# A nanobody against a bacterial CRISPR-associated protein

The starting design was a nanobody that found no well-defined way to sit on its target, a bacterial CRISPR-associated protein. Nothing here was measured: structures and outcomes alike were computed.

Target: MVRQVYSEMERCHSNKNTTWFVTRHAGAQEWAFDEGLKVDQVVDHLDTDEVKKGDIVIGSLPVNMVASLNEKGVRYFHLILQIPREMRGKHLSADRMRSFGARIEEYVVVKRTKKIVDNDINENFAR

Starting nanobody: QVQLVESGGGLVQAGGTLKLSCAASGSTSSINIMAWYRQAPGKQRELVASISIIGRTDYADSVKGRFTISKDNAENTLYLRMNSLKPEDTAVYYCKARVSTRGGRYDYWGQGTQVTVSS

Co-folded model of the target and the binder:
């Protein structure tokens, strides 16, 4: 009984959200572990229907997908790598990811929405 | 370069509460993970709690449910709230930051702050 209560409390205090690492790099899981990032899922393709509000996504996603994720309350961290031309398209080991300066930075992308107002018509005319 | 300055240590009776702070300055945007370590006399330095840039936390089993790590990103300050303190929590507590750059990974340490829990 007490053990079950502590397990449920620990589960309630644990992160309910999923951290996704979207990458095709073979060394990604080892790299993330070494960096202390606590990634839950490493996938080579993100199914956005499985991503929930409060989740975290790490990857190199197109800006329109990042904007959509941000709108649904998903935090996005961009994987930054300085990949030499001869290594482009290859699946990197954790050692190569480190040597190419792998790091993450958080971004918010907002899609611009145009409104149709009288001022917009005048602004276009002045061009 | 990152500089770390701990504060908030002191003497407290068993069952008491303390809150440690670690102010980070310098190139703090490159910090991937911050952590609290502790070293009791005659023992090796041990991990107490960590928090990553994405906000994921981890705790040593001996402090789970009693200690809470958190970070104020606006102030670049790491915290450790310690509740239900025990004499075995007596140690020097150190703040650590790990920075990842193109030149490699670097660990930075604070000077430490003494926590003493009397029975």
């Amino acid at each position: 009984m007490v053990r079950q209560v502590y397990s449920e409390m620990e589960r309630c205090h644990s992160n309910k959200n999923t951290t996704w690492f979207v990458t095709r790099h073979a060394g990604a899981q080892e790299w993330a572990f070494d960096e202390g990032l606590k990634v839950d899922q490493v996938v080579d393709h993100l199914d956005t229907d499985e991503v929930k509000k409060g989740d975290i996504v790490i990857g190199s996603l197109p800006v329109n997908m990042v904007a959509s994720l941000n709108e649904k309350g998903v935090r996005y961290f961009h994987l930054i790598l300085q990949i030499p031309r001869e290594m482009r398209g290859k699946h990197l080991s954790a050692d190569r990811m480190r040597s190419f300066g792998a790091r993450i930075e958080e971004y918010v992308v907002v899609k611009r929405t145009k409104k149709i107002v009288d001022n917009d018509i005048n602004e276009n005319f002045a061009r | 370069q990152v500089q770390l300055v701990e504060s908030g240590g002191g003497l407290v009776q068993a069952g008491g509460t303390l809150k440690l702070s670690c102010a980070a300055s310098g190139s703090t945007s490159s910090i991937n993970i911050m952590a609290w370590y502790r070293q009791a006399p005659g023992k090796q330095r041990e991990l107490v709690a960590s928090i990553s840039i994405i906000g994921r936390t981890d705790y040593a089993d001996s402090v789970k449910g009693r200690f809470t790590i958190s970070k104020d990103n606006a102030e670049n300050t790491l915290y450790l709230r310690m509740n239900s303190l025990k004499p075995e929590d007596t140690a020097v507590y150190y703040c650590k930051a790990r920075v990842s750059t193109r030149g490699g990974r670097y660990d930075y340490w604070g000077q430490g702050t003494q926590v003493t829990v009397s029975s």

Residues are numbered sequentially along each chain, not by an antibody scheme. Each mutant was made from, and compared with, the best design so far, called the current lead.

## CDR2 and CDR3

The first mutant combined R56D in CDR2 with T101G and R102S in CDR3, where the old residues had no reliable contacts. Relative to the start, the predicted interaction was far stronger, and this became the current lead. Asp56 lay against target Lys38 and hydrogen-bonded to its backbone, while the new Gly101 and Ser102 grazed target Arg98 and Gly101. Removing positive charge near basic target residues may have helped, though no change can be credited alone.

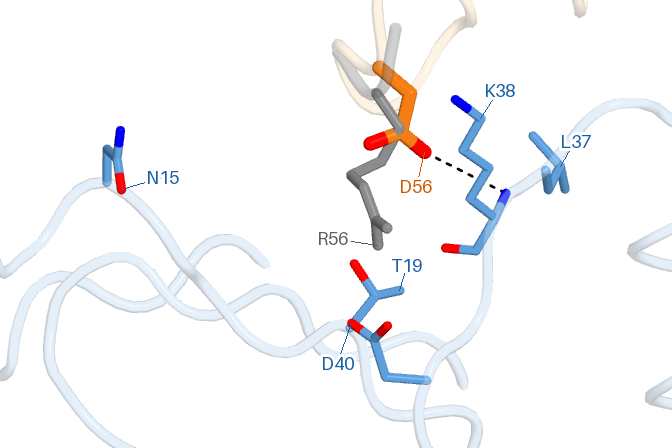
R56D near target Leu37, Lys38 and Asp40, with the old side chain gray, the new one orange and target residues blue. The close-ups each come from a single predicted structure, whose polar contacts are dashed; the description keeps to bonds found in a majority of the models.

T57D and S100K replaced a threonine that brushed target Lys38 and a serine that hydrogen-bonded to target Glu35. Predicted affinity was severely compromised, and no definite pose remained. Lysine might seem a natural partner for glutamate, but it may have been too long for this spot.

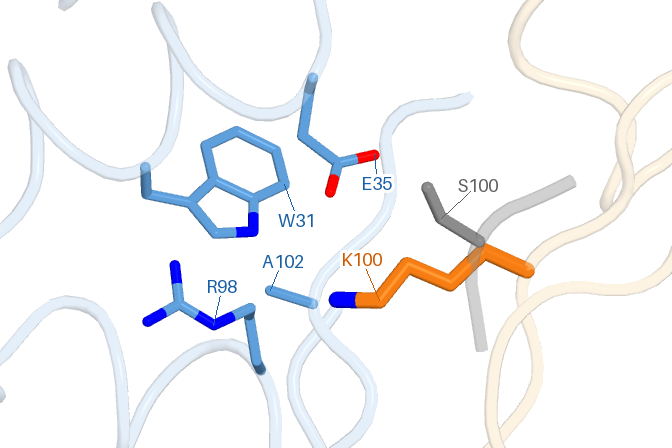
S100K near target Trp31, Glu35, Arg98 and Ala102.

The next mutant carried I33F, S100T and R105S. Ile33 had rested on target Gly36, Ser100 had bonded to target Glu35, and Arg105 had lain against target Asp34 and Glu35, bonding to the Asp34 backbone. With these changes, modelled association deteriorated sharply, and the pose became uncertain. Added bulk or the loss of an arginine beside acidic helix residues could have been responsible.

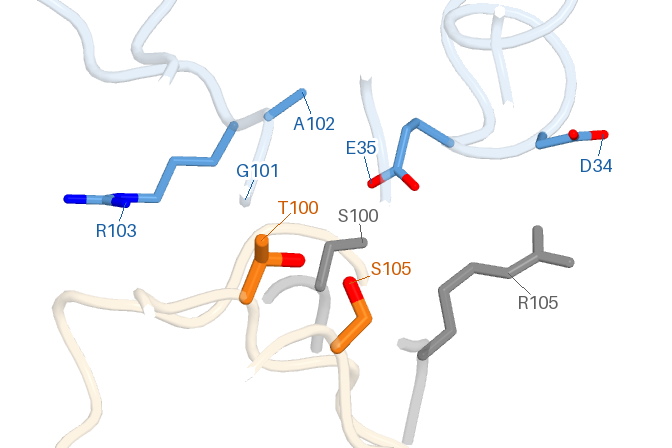
S100T and R105S near target Asp34, Glu35 and Ala102.

## CDR1 and CDR2 around target residues 35 to 38

N32A and D56S altered the CDR1 asparagine bonded to target Glu35 and the aspartate on target Lys38. The nanobody was now expected to bind less readily. Ser56 preserved the aspartate's contacts, but Ala32 only skimmed Glu35, and binder Ile33 and Arg105 lost packing. The missing amide at 32 or charge at 56 probably outweighed new packing between binder Ile54 and target Leu37.

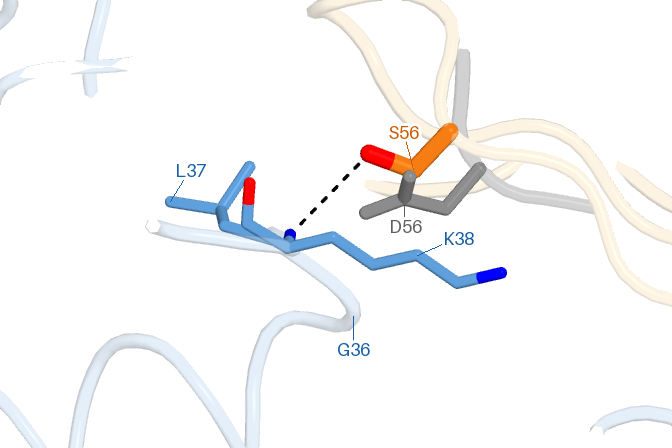
D56S near target Gly36, Leu37 and Lys38.

I33L and I53P replaced isoleucines resting on target Gly36 and Ile104, respectively. Relative to the current lead, the predicted interaction was stronger, and both changes were carried forward. The pose shifted: Leu33 touched only lightly, Pro53 stayed on Ile104, and binder Ile54 met target Leu37. Binder Asn32 gained packing on target Arg103 and a bond to the target Ala102 backbone, while binder Ser100 released target Glu35 and Arg105 left target Asp34. The benefit may have come from this reseating.

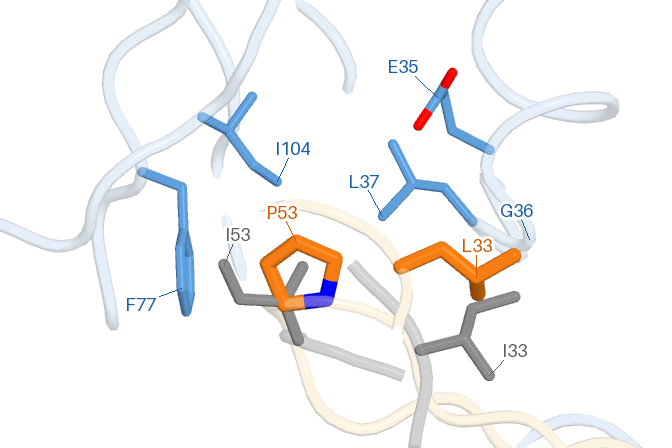
I53P and I33L near target Glu35, Gly36, Leu37, Phe77 and Ile104.

N32F, S52V and D58Y came next. Asn32 had bonded to target Glu35 and the backbone of Ala102 and Ile104, Ser52 had skimmed target residues 35 to 37, and Asp58 had formed a salt bridge with target Lys38. Computed affinity fell steeply, and the nanobody had no settled placement. Phenylalanine cannot make the amide's hydrogen bonds, nor tyrosine the salt bridge, so either loss might have mattered.

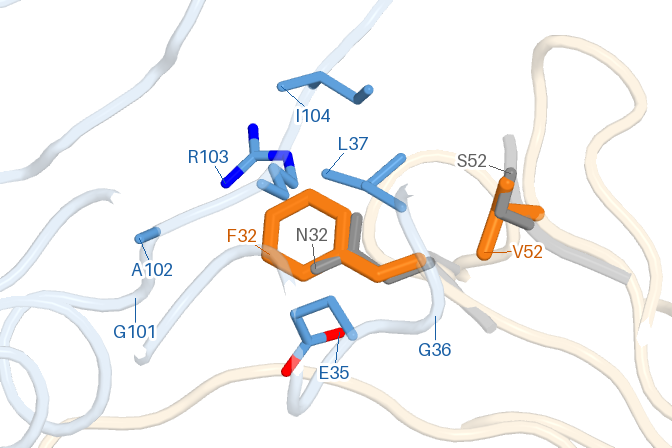
N32F and S52V, overlaid on the earlier pose, near target Glu35, Leu37, Ala102 and Ile104.

## Polar contacts along the target's loops and strand

T57A and S100R changed a threonine whose backbone bonded to target Lys38, and the serine now lying against target Gly101 and Arg103 and bonded to the Ala102 backbone. With this pair, predicted association deteriorated greatly, leaving no dependable pose. Alanine can still make a backbone bond, so suspicion fell more on fitting a long arginine into the serine's place.

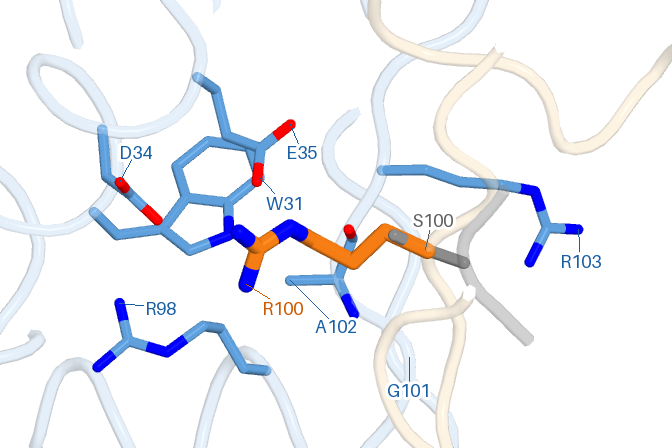
S100R, overlaid on the earlier pose, near target Glu35, Arg98, Ala102 and Arg103.

Another mutant joined S52N, D58Y and R98I. Ser52 had made only glancing contacts, Asp58 had paired with target Lys38, and binder Arg98 had paired with target Glu35 and bonded to the Asp34 backbone. The nanobody was predicted to bind far less readily and could not be placed reliably. Removing the charged partners of both Lys38 and Glu35 was a likely cause.

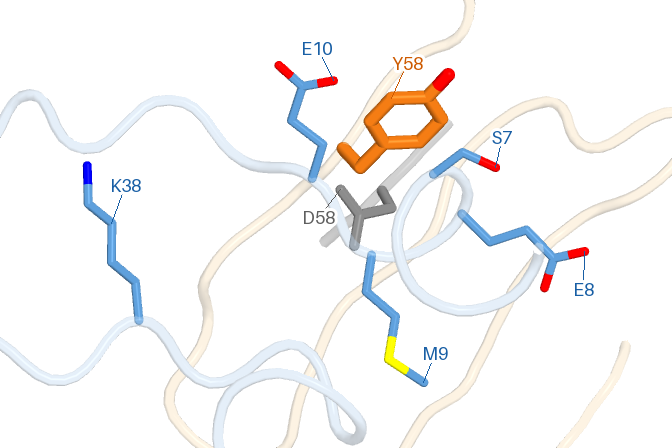
D58Y near target Glu8, Glu10 and Lys38.

S30L and N32L put leucines in place of a serine grazing target Arg103 and the hydrogen-bonding asparagine. Against the current lead, the computed interaction was weaker. Both leucines packed on Arg103, Leu32 also met target Glu35, and CDR3 gained bonds to the target backbone. These gains apparently did not repay the amide's lost hydrogen bonds.

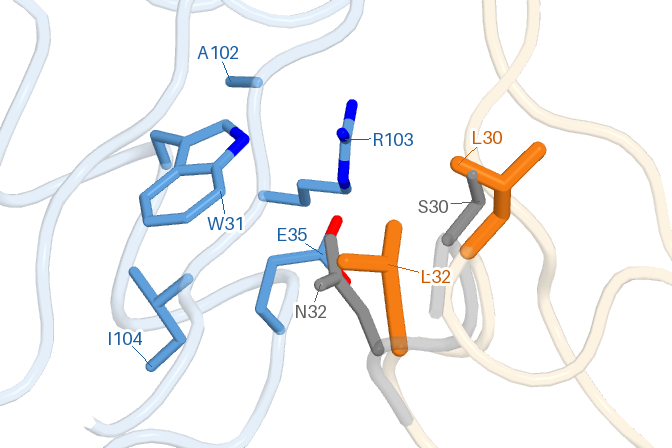
N32L and S30L near target Glu35, Ala102, Arg103 and Ile104.

D58N and G104A altered the salt-bridge partner of target Lys38 and a CDR3 glycine that brushed target Arg98, Ser99 and Gly101. Predicted affinity was badly compromised. Neither new residue kept a steady contact, and binder Ser100 came off target Gly101. Asparagine has aspartate's shape without its charge, suggesting that the charge mattered, although the added methyl at 104 may also have disturbed the loop.

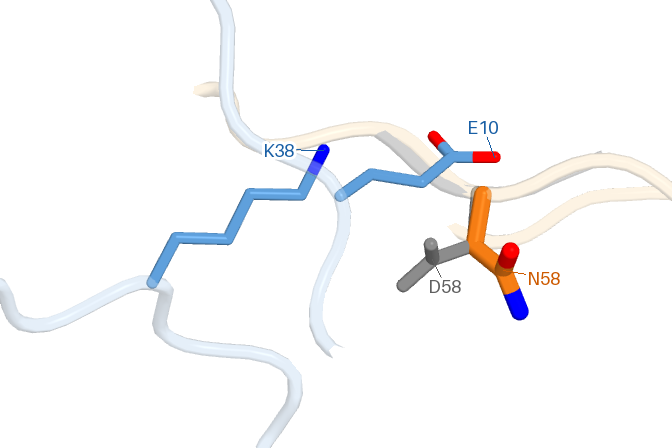
D58N near target Glu10 and Lys38.

S30L was then combined with D56R and G101S. Ser30 had grazed target Arg103, Asp56 had lain on target Leu37 and Lys38, and binder Gly101 had lightly touched target Gln82, Phe100, Gly101 and Arg103. Here modelled association deteriorated markedly, although Leu30 packed on Arg103 and Ser101 bonded backbone to backbone with target Gly101. Arg56 still touched Lys38 but lost the bond to its backbone, and binder Ile54 left Leu37. Placing arginine against lysine was plausibly costly.

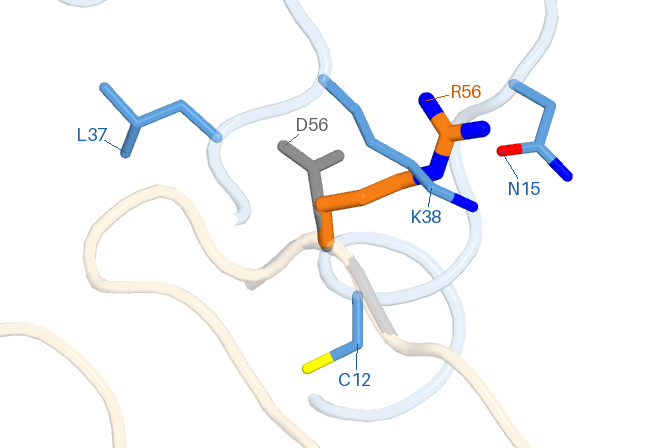
D56R, with the old binder overlaid on the new pose, near target Asn15, Leu37 and Lys38.

S52T and T57N changed the serine skimming target residues 35 to 37 and the threonine bonded to target Lys38. The nanobody was expected to bind less readily. Yet Thr52 packed on target Gly36 and Leu37, and Asn57 kept the backbone bond, so the contacts did not explain the result.

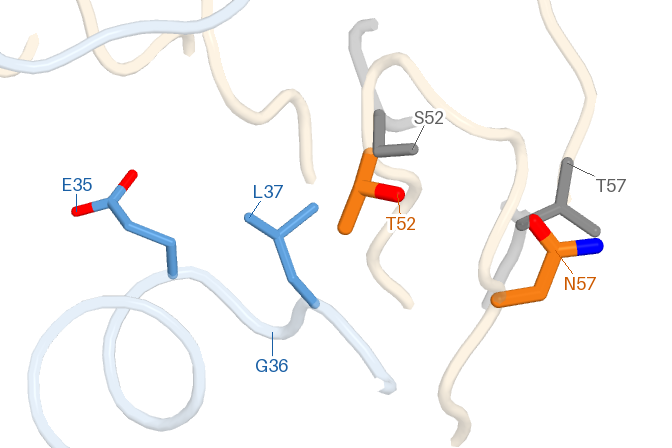
S52T and T57N near target Glu35, Gly36 and Leu37.

## The target helix at Glu35 and its neighbors

R98N and G101Q replaced the binder arginine holding target Asp34 and Glu35, and the glycine lightly touching the target around Phe100. Relative to the current lead, the predicted interaction was much weaker, with no clear pose. Like isoleucine before it, asparagine lacks arginine's reach and charge, which probably suit this acidic site.

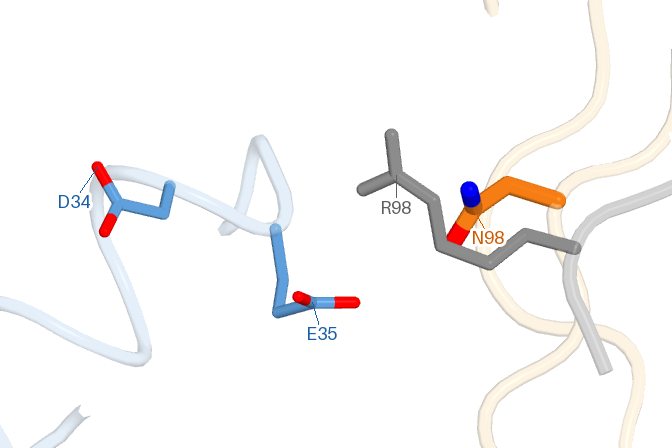
R98N near target Asp34 and Glu35.

L33Q and G104V altered residues in slight contact with the target, Leu33 at Glu35 and Gly36, and Gly104 at Arg98, Ser99 and Gly101. Computed affinity dropped heavily. Gln33 packed on Glu35, but Val104 found no lasting contact, binder Ser100 lost its bond to target Ala102, and binder Arg105 lost a salt bridge to Glu35. As with alanine, a side chain at 104 may have displaced CDR3.

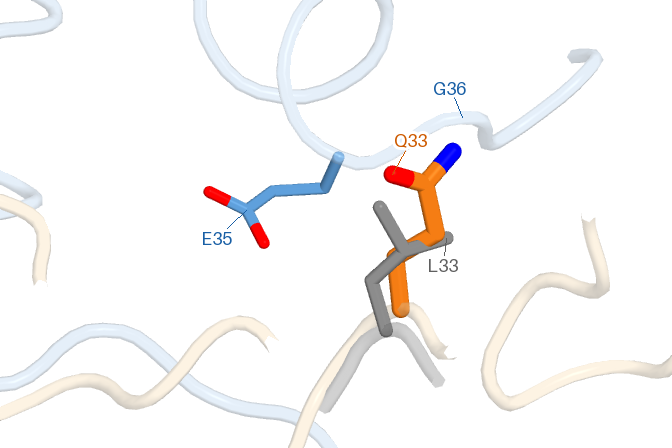
L33Q near target Glu35 and Gly36.

## Position 53 and the CDR3 loop

P53A and G101L changed the proline on target Ile104 and the lightly touching CDR3 glycine. With these, predicted association seemed to hold, and the current lead was retained. Ala53 still packed on Ile104, while Leu101 merely brushed target residues 98 to 101. Unless the effects cancelled, neither proline's ring nor glycine's small size was essential here.

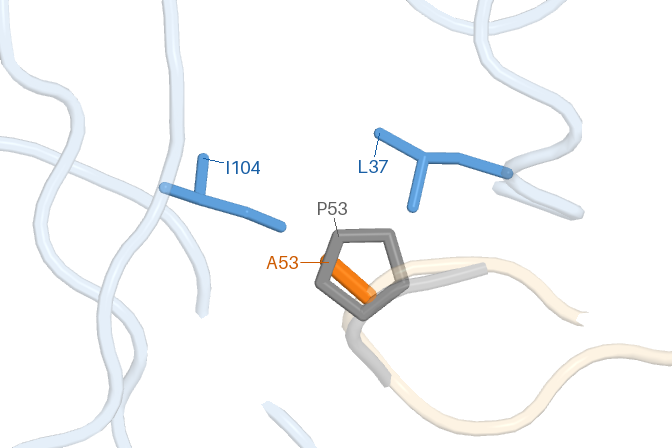
P53A near target Leu37 and Ile104.

N32K and S100V replaced the asparagine and serine that both bonded to the target Ala102 backbone. The nanobody was predicted to bind much less readily, and its placement became uncertain. Valine has no hydroxyl to offer, and lysine would bring positive charge beside target Arg103; either could have contributed.

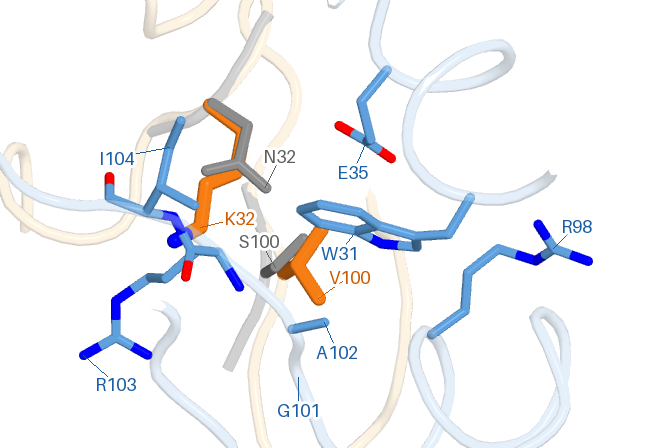
N32K and S100V, overlaid on the earlier pose, near target Glu35, Ala102, Arg103 and Ile104.

L33H, D58E and S100Y altered the leucine near target Gly36, the aspartate paired with target Lys38, and the serine bonded to target Ala102. Compared with the current lead, the modelled interaction was far weaker, and no firm pose emerged. Glutamate retained the charge and tyrosine the hydroxyl, so their greater size may have been at fault, though histidine could not be excluded.

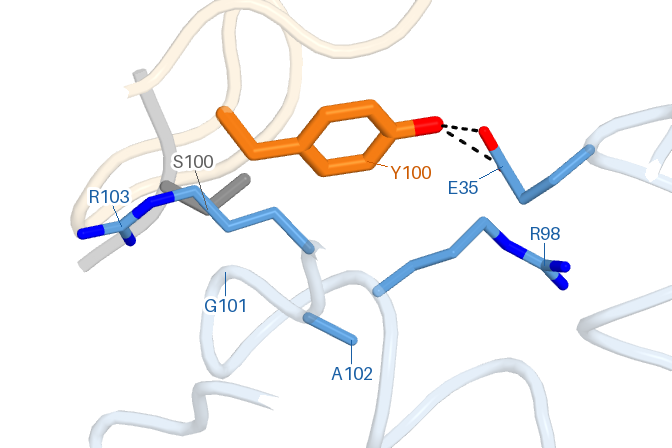
S100Y near target Glu35, Gly101, Ala102 and Arg103.

## The target strands around Ile104 and Phe77

N32Q and I54M changed the asparagine bonded to target Glu35, Ala102 and Ile104, and an isoleucine packed on target Leu37, Ile56 and Phe77. Predicted affinity improved, and both changes were kept. Gln32 stayed on target Arg103 and retained only the bond to the Ile104 backbone, while binder Ser100 lost its packing on target Gly101. Met54 reached target Thr19, Leu37, Ile58, Phe77 and Ile104. Its flexible chain probably filled this largely hydrophobic patch better, though the changes were not tested separately.

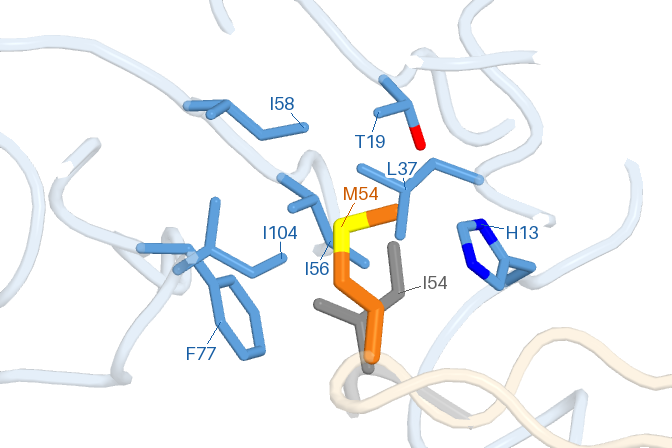
I54M, with the old binder overlaid on the new pose, near target Thr19, Leu37, Ile58, Phe77 and Ile104.

## What the target wants from a binder

This mutant was the best overall, with a well-defined pose and far stronger predicted binding than the start. It carried N32Q, I33L, I53P, I54M, R56D, T101G and R102S.

Final nanobody: QVQLVESGGGLVQAGGTLKLSCAASGSTSSIQLMAWYRQAPGKQRELVASISPMGDTDYADSVKGRFTISKDNAENTLYLRMNSLKPEDTAVYYCKARVSGSGGRYDYWGQGTQVTVSS

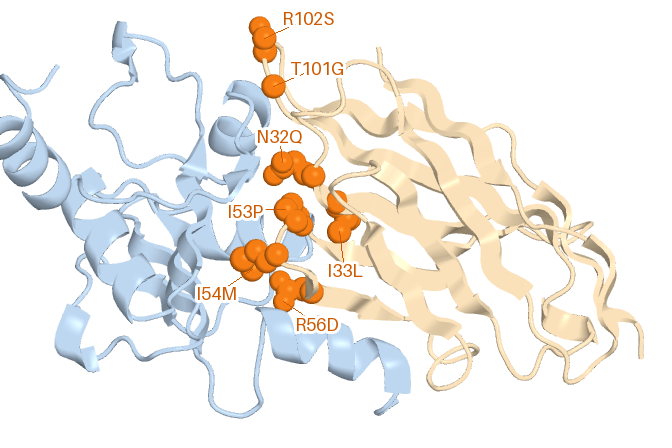
The final complex, with the target pale blue, the binder pale orange and side chains that differ from the start as orange spheres.

Because changes always came in groups, preferences at single positions are inferences. In CDR2, the predictions favor a flexible hydrophobic residue at 54 against target Leu37 and Phe77, and a compact one at 53 on target Ile104. Beside target Lys38, they favor aspartate at 56 and threonine, bonding through its backbone, at 57. Asp58 also appears worth keeping, although its salt bridge was not among the final design's main contacts.

Elsewhere, they favor an amide at binder position 32 and serine at 100 to hydrogen-bond with the target backbone at Ile104 and Ala102, and arginines at 98 and 105 to pair with target Glu35. They argue against positive charge at 56, nonpolar or basic residues at 32, anything larger than serine at 100, and a side chain at 104. Extra packing did not generally compensate for lost polar contacts.